Scientist: What is the target here, and where on it does the binder sit?

Colleague: It is the protein component of bacterial ribonuclease P, the enzyme that trims precursor tRNAs with the help of a catalytic RNA. The site has two neighboring parts. One is a helix rich in arginine, running from about Arg60 to Arg70 and ending in Cys71, Phe72, Tyr73, Pro74 and Gln75. The other is a patch around Phe95, Glu96, Gln99, Asp103 and Arg107. Nothing here was measured at the bench: the structures and the binding outcomes are all computational predictions.

Scientist: These are the two chains. The binder is an 83-residue minibinder made of helices.
Target sequence: MLPREERLCRRDDFLRLQKKGKMFRSRLLRLVVAPAPDEQRLAGFTVSKRISKKATERNRIKRRLRAAYRCFYPQVAKGVFLLFIAQDAIRDAGFEEIQRQIDRLLREAGLTTGAYAGTSVRTSD
Starting binder, the first working design: SNPSEEELRRMLKELLFRILKKMGVLSPRVVKAIEMASSEDLIDFAKEILEVLKDEGNPKFEEDIKELERLIKELEEAVEASQ

A model of the two together, with the target as the first chain:
Amino acid sequence: MLPREERLCRRDDFLRLQKKGKMFRSRLLRLVVAPAPDEQRLAGFTVSKRISKKATERNRIKRRLRAAYRCFYPQVAKGVFLLFIAQDAIRDAGFEEIQRQIDRLLREAGLTTGAYAGTSVRTSD
Amino acid sequence: SNPSEEELRRMLKELLFRILKKMGVLSPRVVKAIEMASSEDLIDFAKEILEVLKDEGNPKFEEDIKELERLIKELEEAVEASQ
Repeated sequence: MLPREERLCRRDDFLRLQKKGKMFRSRLLRLVVAPAPDEQRLAGFTVSKRISKKATERNRIKRRLRAAYRCFYPQVAKGVFLLFIAQDAIRDAGFEEIQRQIDRLLREAGLTTGAYAGTSVRTSD
Repeated sequence: SNPSEEELRRMLKELLFRILKKMGVLSPRVVKAIEMASSEDLIDFAKEILEVLKDEGNPKFEEDIKELERLIKELEEAVEASQ
């Protein structure tokens, strides 16, 4: 379950998370990771009009991103906010490639190994 | 008799494994994530996969779509009944 996706629709909250979050990059998308206010796993998915002016295409891309993320969701560390930002190359990407890059980004961030030490344990001073 | 929530979970997981394998995206990490999933997580995931399959329209998934719709409904009913 992806709770409270609407919480991340505010432009100001979105921009602040991009500035404060730790960013991981791939050719098809970027992932921003930040601490969440509770034990929930909050995820947002952004597909810019620069990628497609067609809402139906942007929604299709969002559905593929969300489905690919859910392949890993149950093992994602709690207490985090995740923002997936589509890049231009995603328009022509197949589901398999999107899923592999999400897997890679989540592993690079340490979020799916049960060893997410990056849950701000290094925030002390 | 009616299948239990646990049996419906098993059936849905097995169907998802078959679908994801046909999509070329089943891996040990994906298997582990699905095995860890709660009933609610499985339902949500199955619905997302269903929409991807419908968007693509590949006839090789036509029977999988029907079975997925049935198991989603049955598991939702089992979860609701336990509340």

Scientist: Start with A33I. Ala33 is on the binder's helix 2, against the target's Phe72 and Pro74. Is the variant a poorer predicted binder than the working design?

Colleague: Yes, a poorer binder, by prediction. The model finds no reliable placement for Ile33, so there are no new contacts to read. Isoleucine is much larger than alanine, and the space may be too small for it. Ala33 stays.

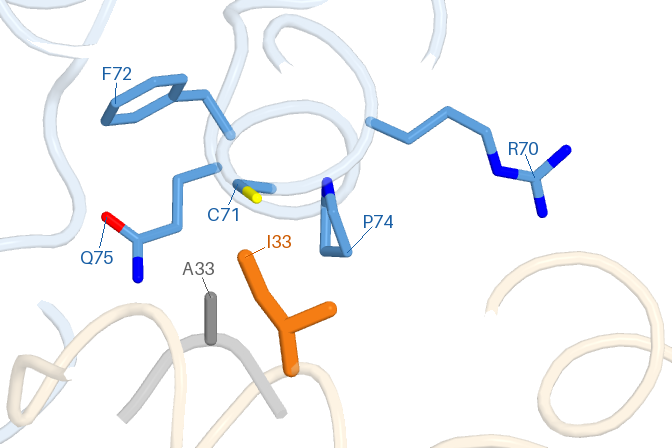
Close-up of A33I near the target's Arg70, Cys71, Phe72, Pro74 and Gln75, with the old side chain gray, the new one orange and the target's residues blue. The close-ups each come from a single predicted structure, whose polar contacts are dashed; a bond that most other predictions lack is treated as absent in the text.

Scientist: Next is E48D/D55E, on the binder's helix 3. Glu48 lies along the target's Arg66, Ala67 and Arg70, with a salt bridge to Arg70; Asp55 has a salt bridge to the target's Arg63. Does the pair hurt predicted binding?

Colleague: No, predicted binding is essentially unchanged. Asp48 forms salt bridges with the target's Arg66 and Arg70, Glu55 keeps the one to Arg63, and the backbone of the binder's Asp44 gains a hydrogen bond to Arg70. Both mutations swap one acid for another, so the charge match survives, which probably explains the tie. The working design doesn't change.

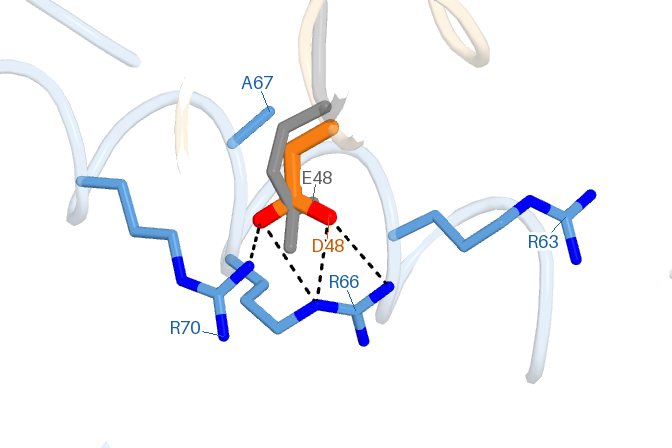
Close-up of E48D with the target's Arg63, Arg66, Ala67 and Arg70.

Scientist: Now V25R. Val25 is in the loop before helix 2. It rests on the target's Phe95, Glu96 and Gln99, and its backbone hydrogen-bonds to Gln99. What happens to predicted binding?

Colleague: It likely goes down. The model can't place Arg25 with any certainty. A long, charged side chain is probably a poor replacement for a small greasy one beside Phe95, even with Glu96 nearby. Val25 is kept.

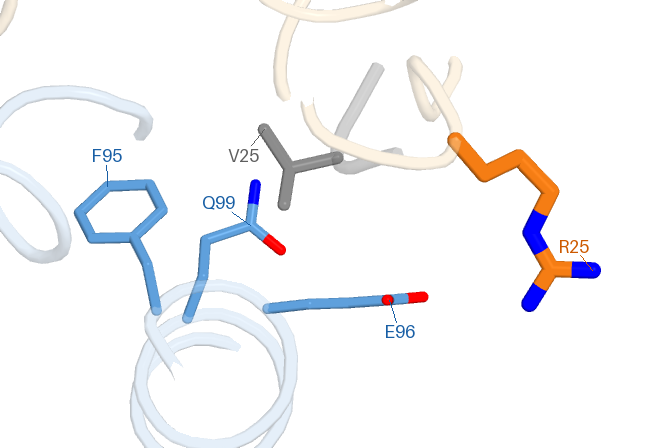
Close-up of V25R, laid onto the earlier design's pose, with the target's Phe95, Glu96 and Gln99.

Scientist: And V25I, which stays greasy at that same spot on Phe95, Glu96 and Gln99? Any predicted penalty?

Colleague: Yes, a penalty is predicted. Again the modelled complex is too uncertain to give contacts. Isoleucine is only slightly bigger than valine, so room may be tight here. Val25 remains.

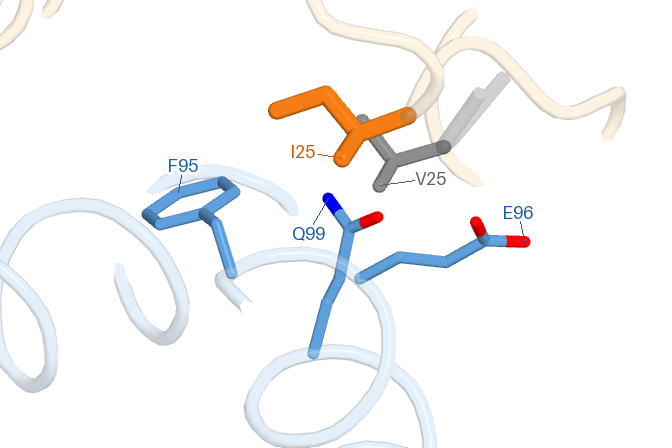
Close-up of V25I with the target's Phe95, Glu96 and Gln99.

Scientist: Then R29Y/A33E, both on helix 2. Arg29 has a salt bridge to the target's Asp103 and a hydrogen bond to Thr112, and it lies against Arg107, a like charge. Ala33 still touches Phe72 and Pro74. Is this variant a poorer predicted binder?

Colleague: Yes, it is expected to be poorer. Neither new side chain gets a dependable position. Tyrosine lacks the positive charge that pairs with Asp103, which may contribute, but the two mutations came together and the blame can't be divided. Arg29 and Ala33 both stay.

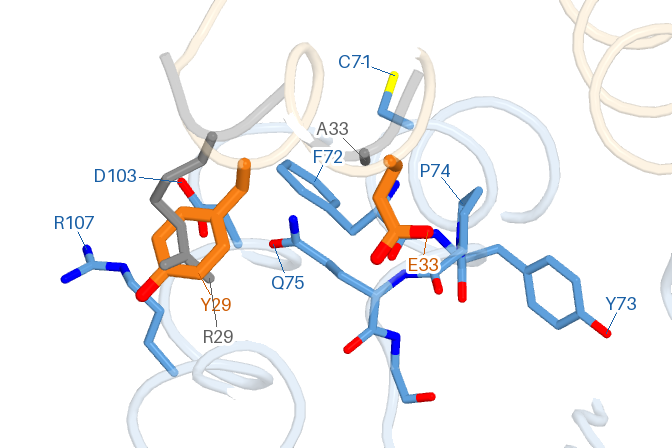
Close-up of R29Y/A33E, laid onto the earlier design's pose, with the target's Cys71, Phe72, Tyr73, Pro74, Gln75, Val76, Asp103 and Arg107.

Scientist: F45Y is next. Phe45, on helix 3, covers the target's Arg70 and Cys71. Does the mutation hurt predicted binding?

Colleague: No, the prediction is about level. Tyr45 covers the same two residues. The rings are alike apart from one hydroxyl, which likely accounts for the small effect. Phe45 stays in the working design.

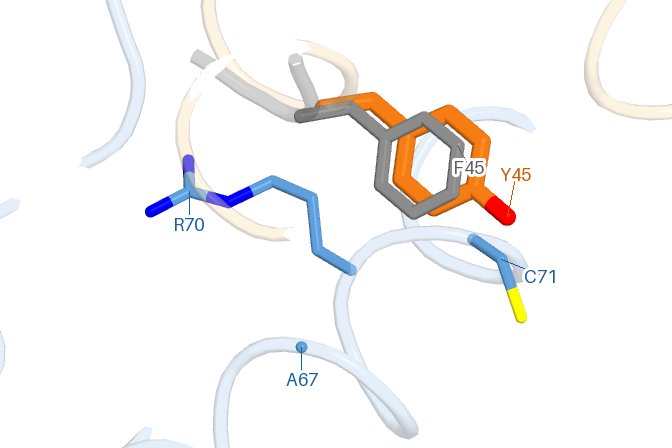
Close-up of F45Y with the target's Ala67, Arg70 and Cys71.

Scientist: V52M, further along helix 3. Val52 sits against the target's Arg64 and Phe95. What happens to predicted binding?

Colleague: It likely goes down. No trustworthy position emerges for Met52. Methionine is longer than valine, and the extra length may not fit. Val52 is retained.

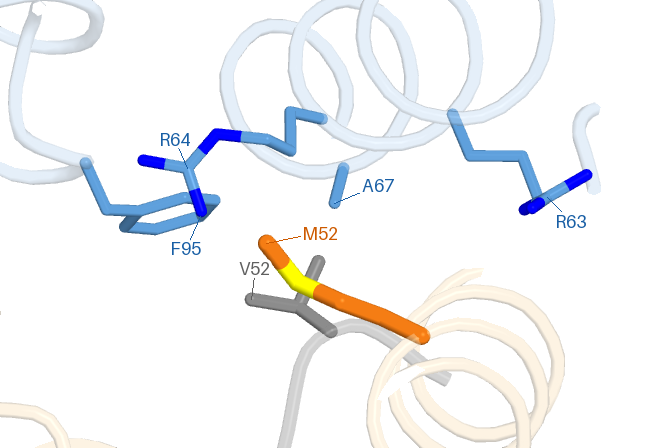
Close-up of V52M with the target's Arg63, Arg64, Ala67 and Phe95.

Scientist: Back to helix 2 with A33S. Ala33 still touches only Phe72 and Pro74 on the target. Any predicted penalty?

Colleague: None; it's a predicted bonus, and a large one. The Ser33 side chain hydrogen-bonds to the backbone of the target's Cys71 and to Gln75, and it still touches Pro74, though the contact with Phe72 goes. Elsewhere, the binder's Lys32 now reaches the target's Tyr116. Serine is nearly as small as alanine but polar, so it can plausibly add hydrogen bonds without needing much room. The working design now carries Ser33.

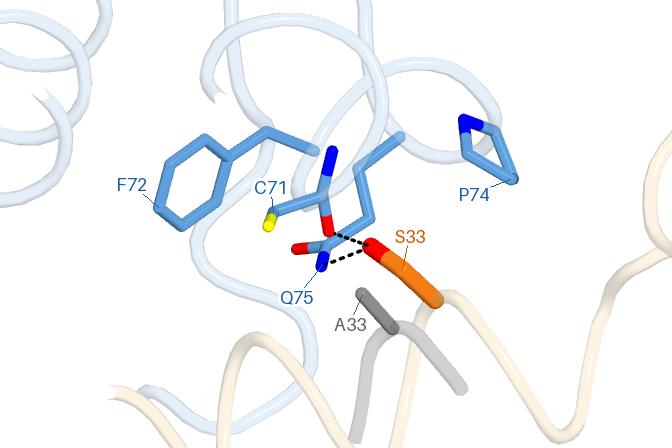
Close-up of A33S with the target's Cys71, Phe72, Pro74 and Gln75.

Scientist: S33M then replaces that serine, with its hydrogen bonds to Cys71 and Gln75 and its contact with Pro74. Is the variant a poorer predicted binder?

Colleague: Yes, far poorer by prediction. The model is unsure where Met33 goes. Methionine is larger and can't make serine's hydrogen bonds, so either loss could matter. Ser33 stays.

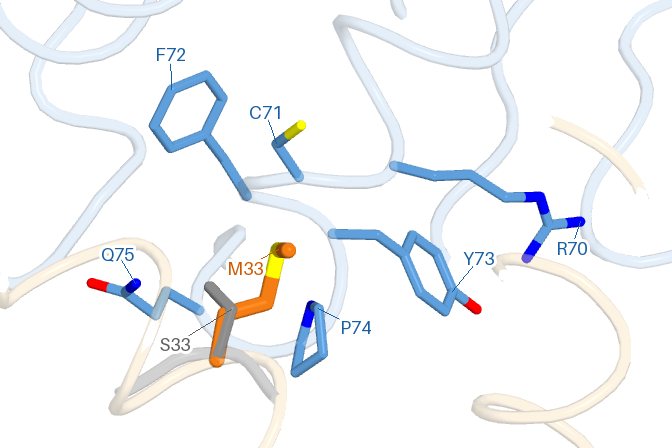
Close-up of S33M, laid onto the earlier design's pose, with the target's Arg70, Cys71, Phe72, Tyr73, Pro74 and Gln75.

Scientist: M36F, one turn further along helix 2. Met36 rests on the target's Pro74. Does the mutation hurt predicted binding?

Colleague: Yes, it is predicted to hurt. Phe36 holds no lasting contact with the target, and the binder's Lys32 loses Tyr116. A rigid ring may fit less easily here than methionine's flexible chain. Met36 is kept.

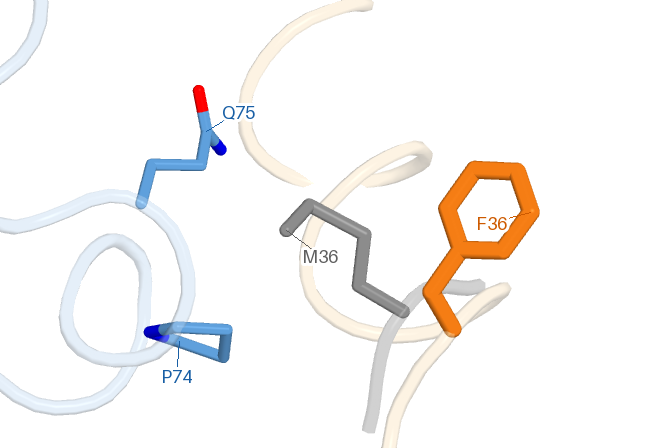
Close-up of M36F with the target's Pro74 and Gln75.

Scientist: F45Y comes round again, this time with Ser33 in place. Phe45 still covers the target's Arg70 and Cys71. What happens to predicted binding?

Colleague: It likely goes down, and by a lot. Yet Tyr45 touches the same Arg70 and Cys71, so the contacts don't explain the drop, or why the same mutation was neutral before Ser33 arrived. Phe45 stays.

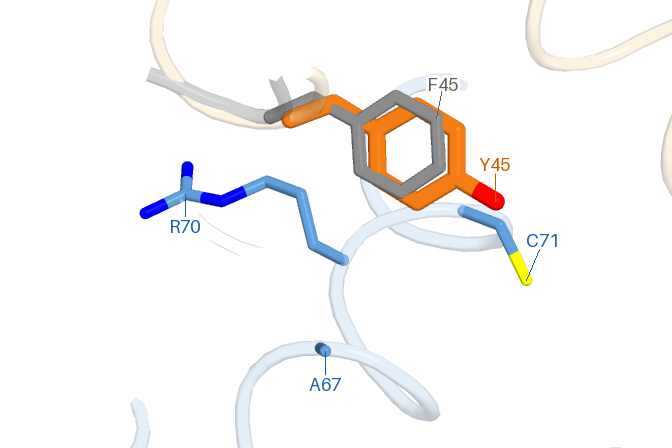
Close-up of F45Y, tried with Ser33 present, with the target's Ala67, Arg70 and Cys71.

Scientist: What about F45I, starting from those same contacts with Arg70 and Cys71? Any predicted penalty?

Colleague: None; it's a bonus, by prediction. Ile45 touches the target's Arg70 and Pro74 instead. Around it, the binder's Ser33 regains Phe72, Met36 adds Gln75 and Ala37 meets Pro74, while Glu51 loses Arg63. A smaller side chain without a ring may let its neighbors sit better. Ile45 joins Ser33 in the working design.

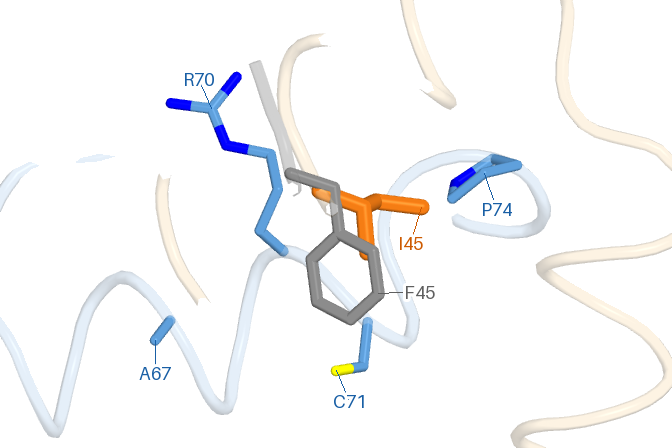
Close-up of F45I with the target's Ala67, Arg70, Cys71 and Pro74.

Scientist: V31E puts a charge on helix 2, where Val31 has no steady contact with the target. Is it a poorer predicted binder?

Colleague: No, an equivalent one, as far as the model can tell. Glu31 doesn't make a steady contact either, so the interface probably has little stake in this position. Val31 remains.

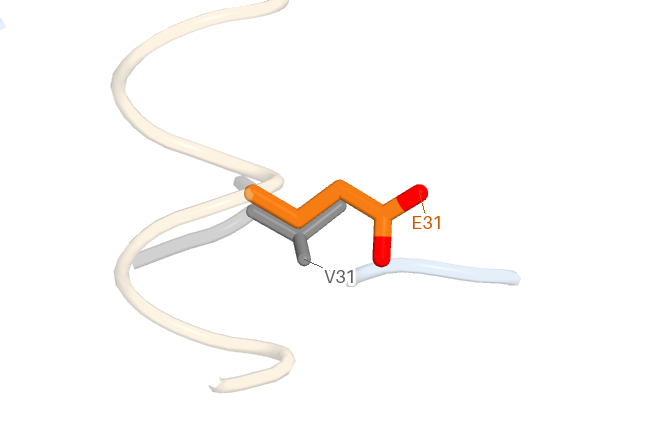
Close-up of V31E, with no target residue close enough to be drawn.

Scientist: D41Y/E48F changes two acids on helix 3. Asp41 lies against the target's Tyr73 and Pro74; Glu48 lies along Arg66, Ala67 and Arg70, with a salt bridge to Arg66. Does the pair hurt predicted binding?

Colleague: Yes, badly, according to the prediction. The binder is modelled in a different place, with Tyr41 on the target's Phe14 and Pro37, and Phe48 on Lys22, Ala34 and Pro35. Removing two negative charges from an arginine-rich site may weaken its hold there, though the pair doesn't show which loss matters more. Both acids stay.

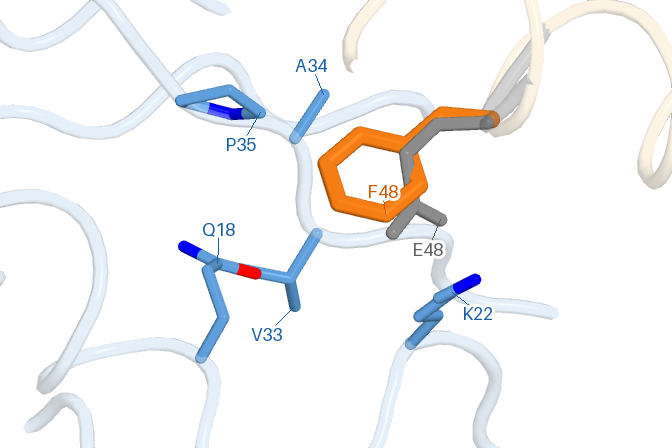
Close-up of E48F, with the old binder laid onto the new pose, and the target's Gln18, Lys22, Val33, Ala34 and Pro35.

Scientist: D41E/E48D keeps acids at those two positions. The old contacts are the same: Asp41 on Tyr73 and Pro74, Glu48 on Arg66, Ala67 and Arg70. What happens to predicted binding?

Colleague: It likely goes up. The binder's Glu41 adds a salt bridge to the target's Arg41, and Asp48 has salt bridges to both Arg66 and Arg70. The binder's Glu51 also gains Arg63 and a salt bridge to Arg66, while Ser33 loses Phe72 and Glu56 loses its salt bridge to Arg64. Better charge pairing is the likely reason, but the mutations share the credit. Both are carried forward.

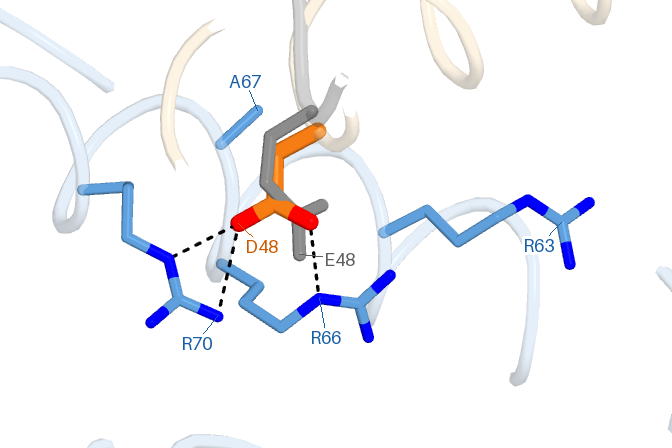
Close-up of E48D, from the D41E/E48D variant, with the target's Arg63, Arg66, Ala67 and Arg70.

Scientist: M36L returns to helix 2, where Met36 now rests on the target's Pro74 and Gln75. Any predicted penalty?

Colleague: None, and no bonus either, by prediction. Leu36 makes only light contact with the same two residues. Both side chains are greasy and flexible, which may be why the swap matters little. Met36 stays.

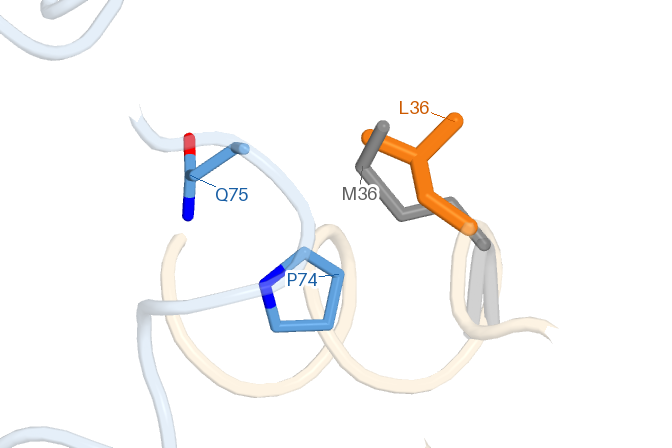
Close-up of M36L with the target's Pro74 and Gln75.

Scientist: Last, E51R on helix 3. Glu51 touches the target's Arg63 and has a salt bridge to Arg66. Is the variant a poorer predicted binder?

Colleague: No, it is predicted to be equivalent. Arg51 still touches Arg63, but the salt bridge to Arg66 is gone. Losing it beside so many arginines would be expected to cost something, and the contacts don't show what makes up for it. Glu51 stays.

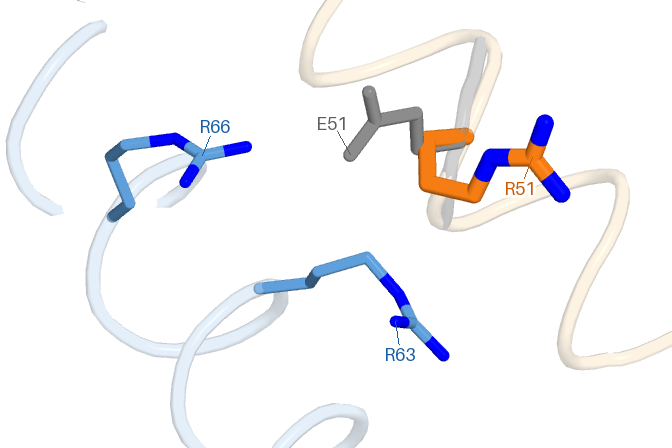
Close-up of E51R with the target's Arg63 and Arg66.

Scientist: So where does the working design end up?

Colleague: With four mutations from the start, A33S, F45I, D41E and E48D, and much stronger predicted binding than the starting design.
Final binder: SNPSEEELRRMLKELLFRILKKMGVLSPRVVKSIEMASSEELIDIAKDILEVLKDEGNPKFEEDIKELERLIKELEEAVEASQ

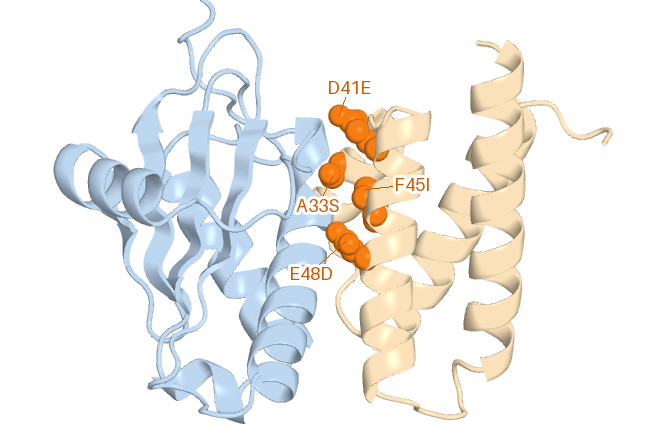
The whole final complex, with the target pale blue, the binder pale orange and the side chains that differ from the start shown as orange spheres.

Scientist: What does this target want from a binder, then?

Colleague: The predictions favor acids on helix 3 facing the target's arginines: Glu41, Asp44, Asp48, Glu51 and Asp55. Aspartate and glutamate both serve at 48 and 55, and position 51 even tolerates arginine. Putting aromatics at 41 and 48 together is best avoided.

Scientist: And the greasy positions?

Colleague: Near the target's Phe95, valine is favored at 25 and 52, and every larger side chain tried there did worse. At 36, by Pro74 and Gln75, methionine or leucine suits better than phenylalanine. At 45, isoleucine is favored over phenylalanine, while tyrosine's effect depended on the rest of the design.

Scientist: That leaves helix 2.

Colleague: Position 33 wants something small, and serine, with its hydrogen bonds, is preferred to alanine; avoid bulk there. Arg29 looks worth keeping for its salt bridge to Asp103, but it was only changed together with position 33, so that advice is less certain.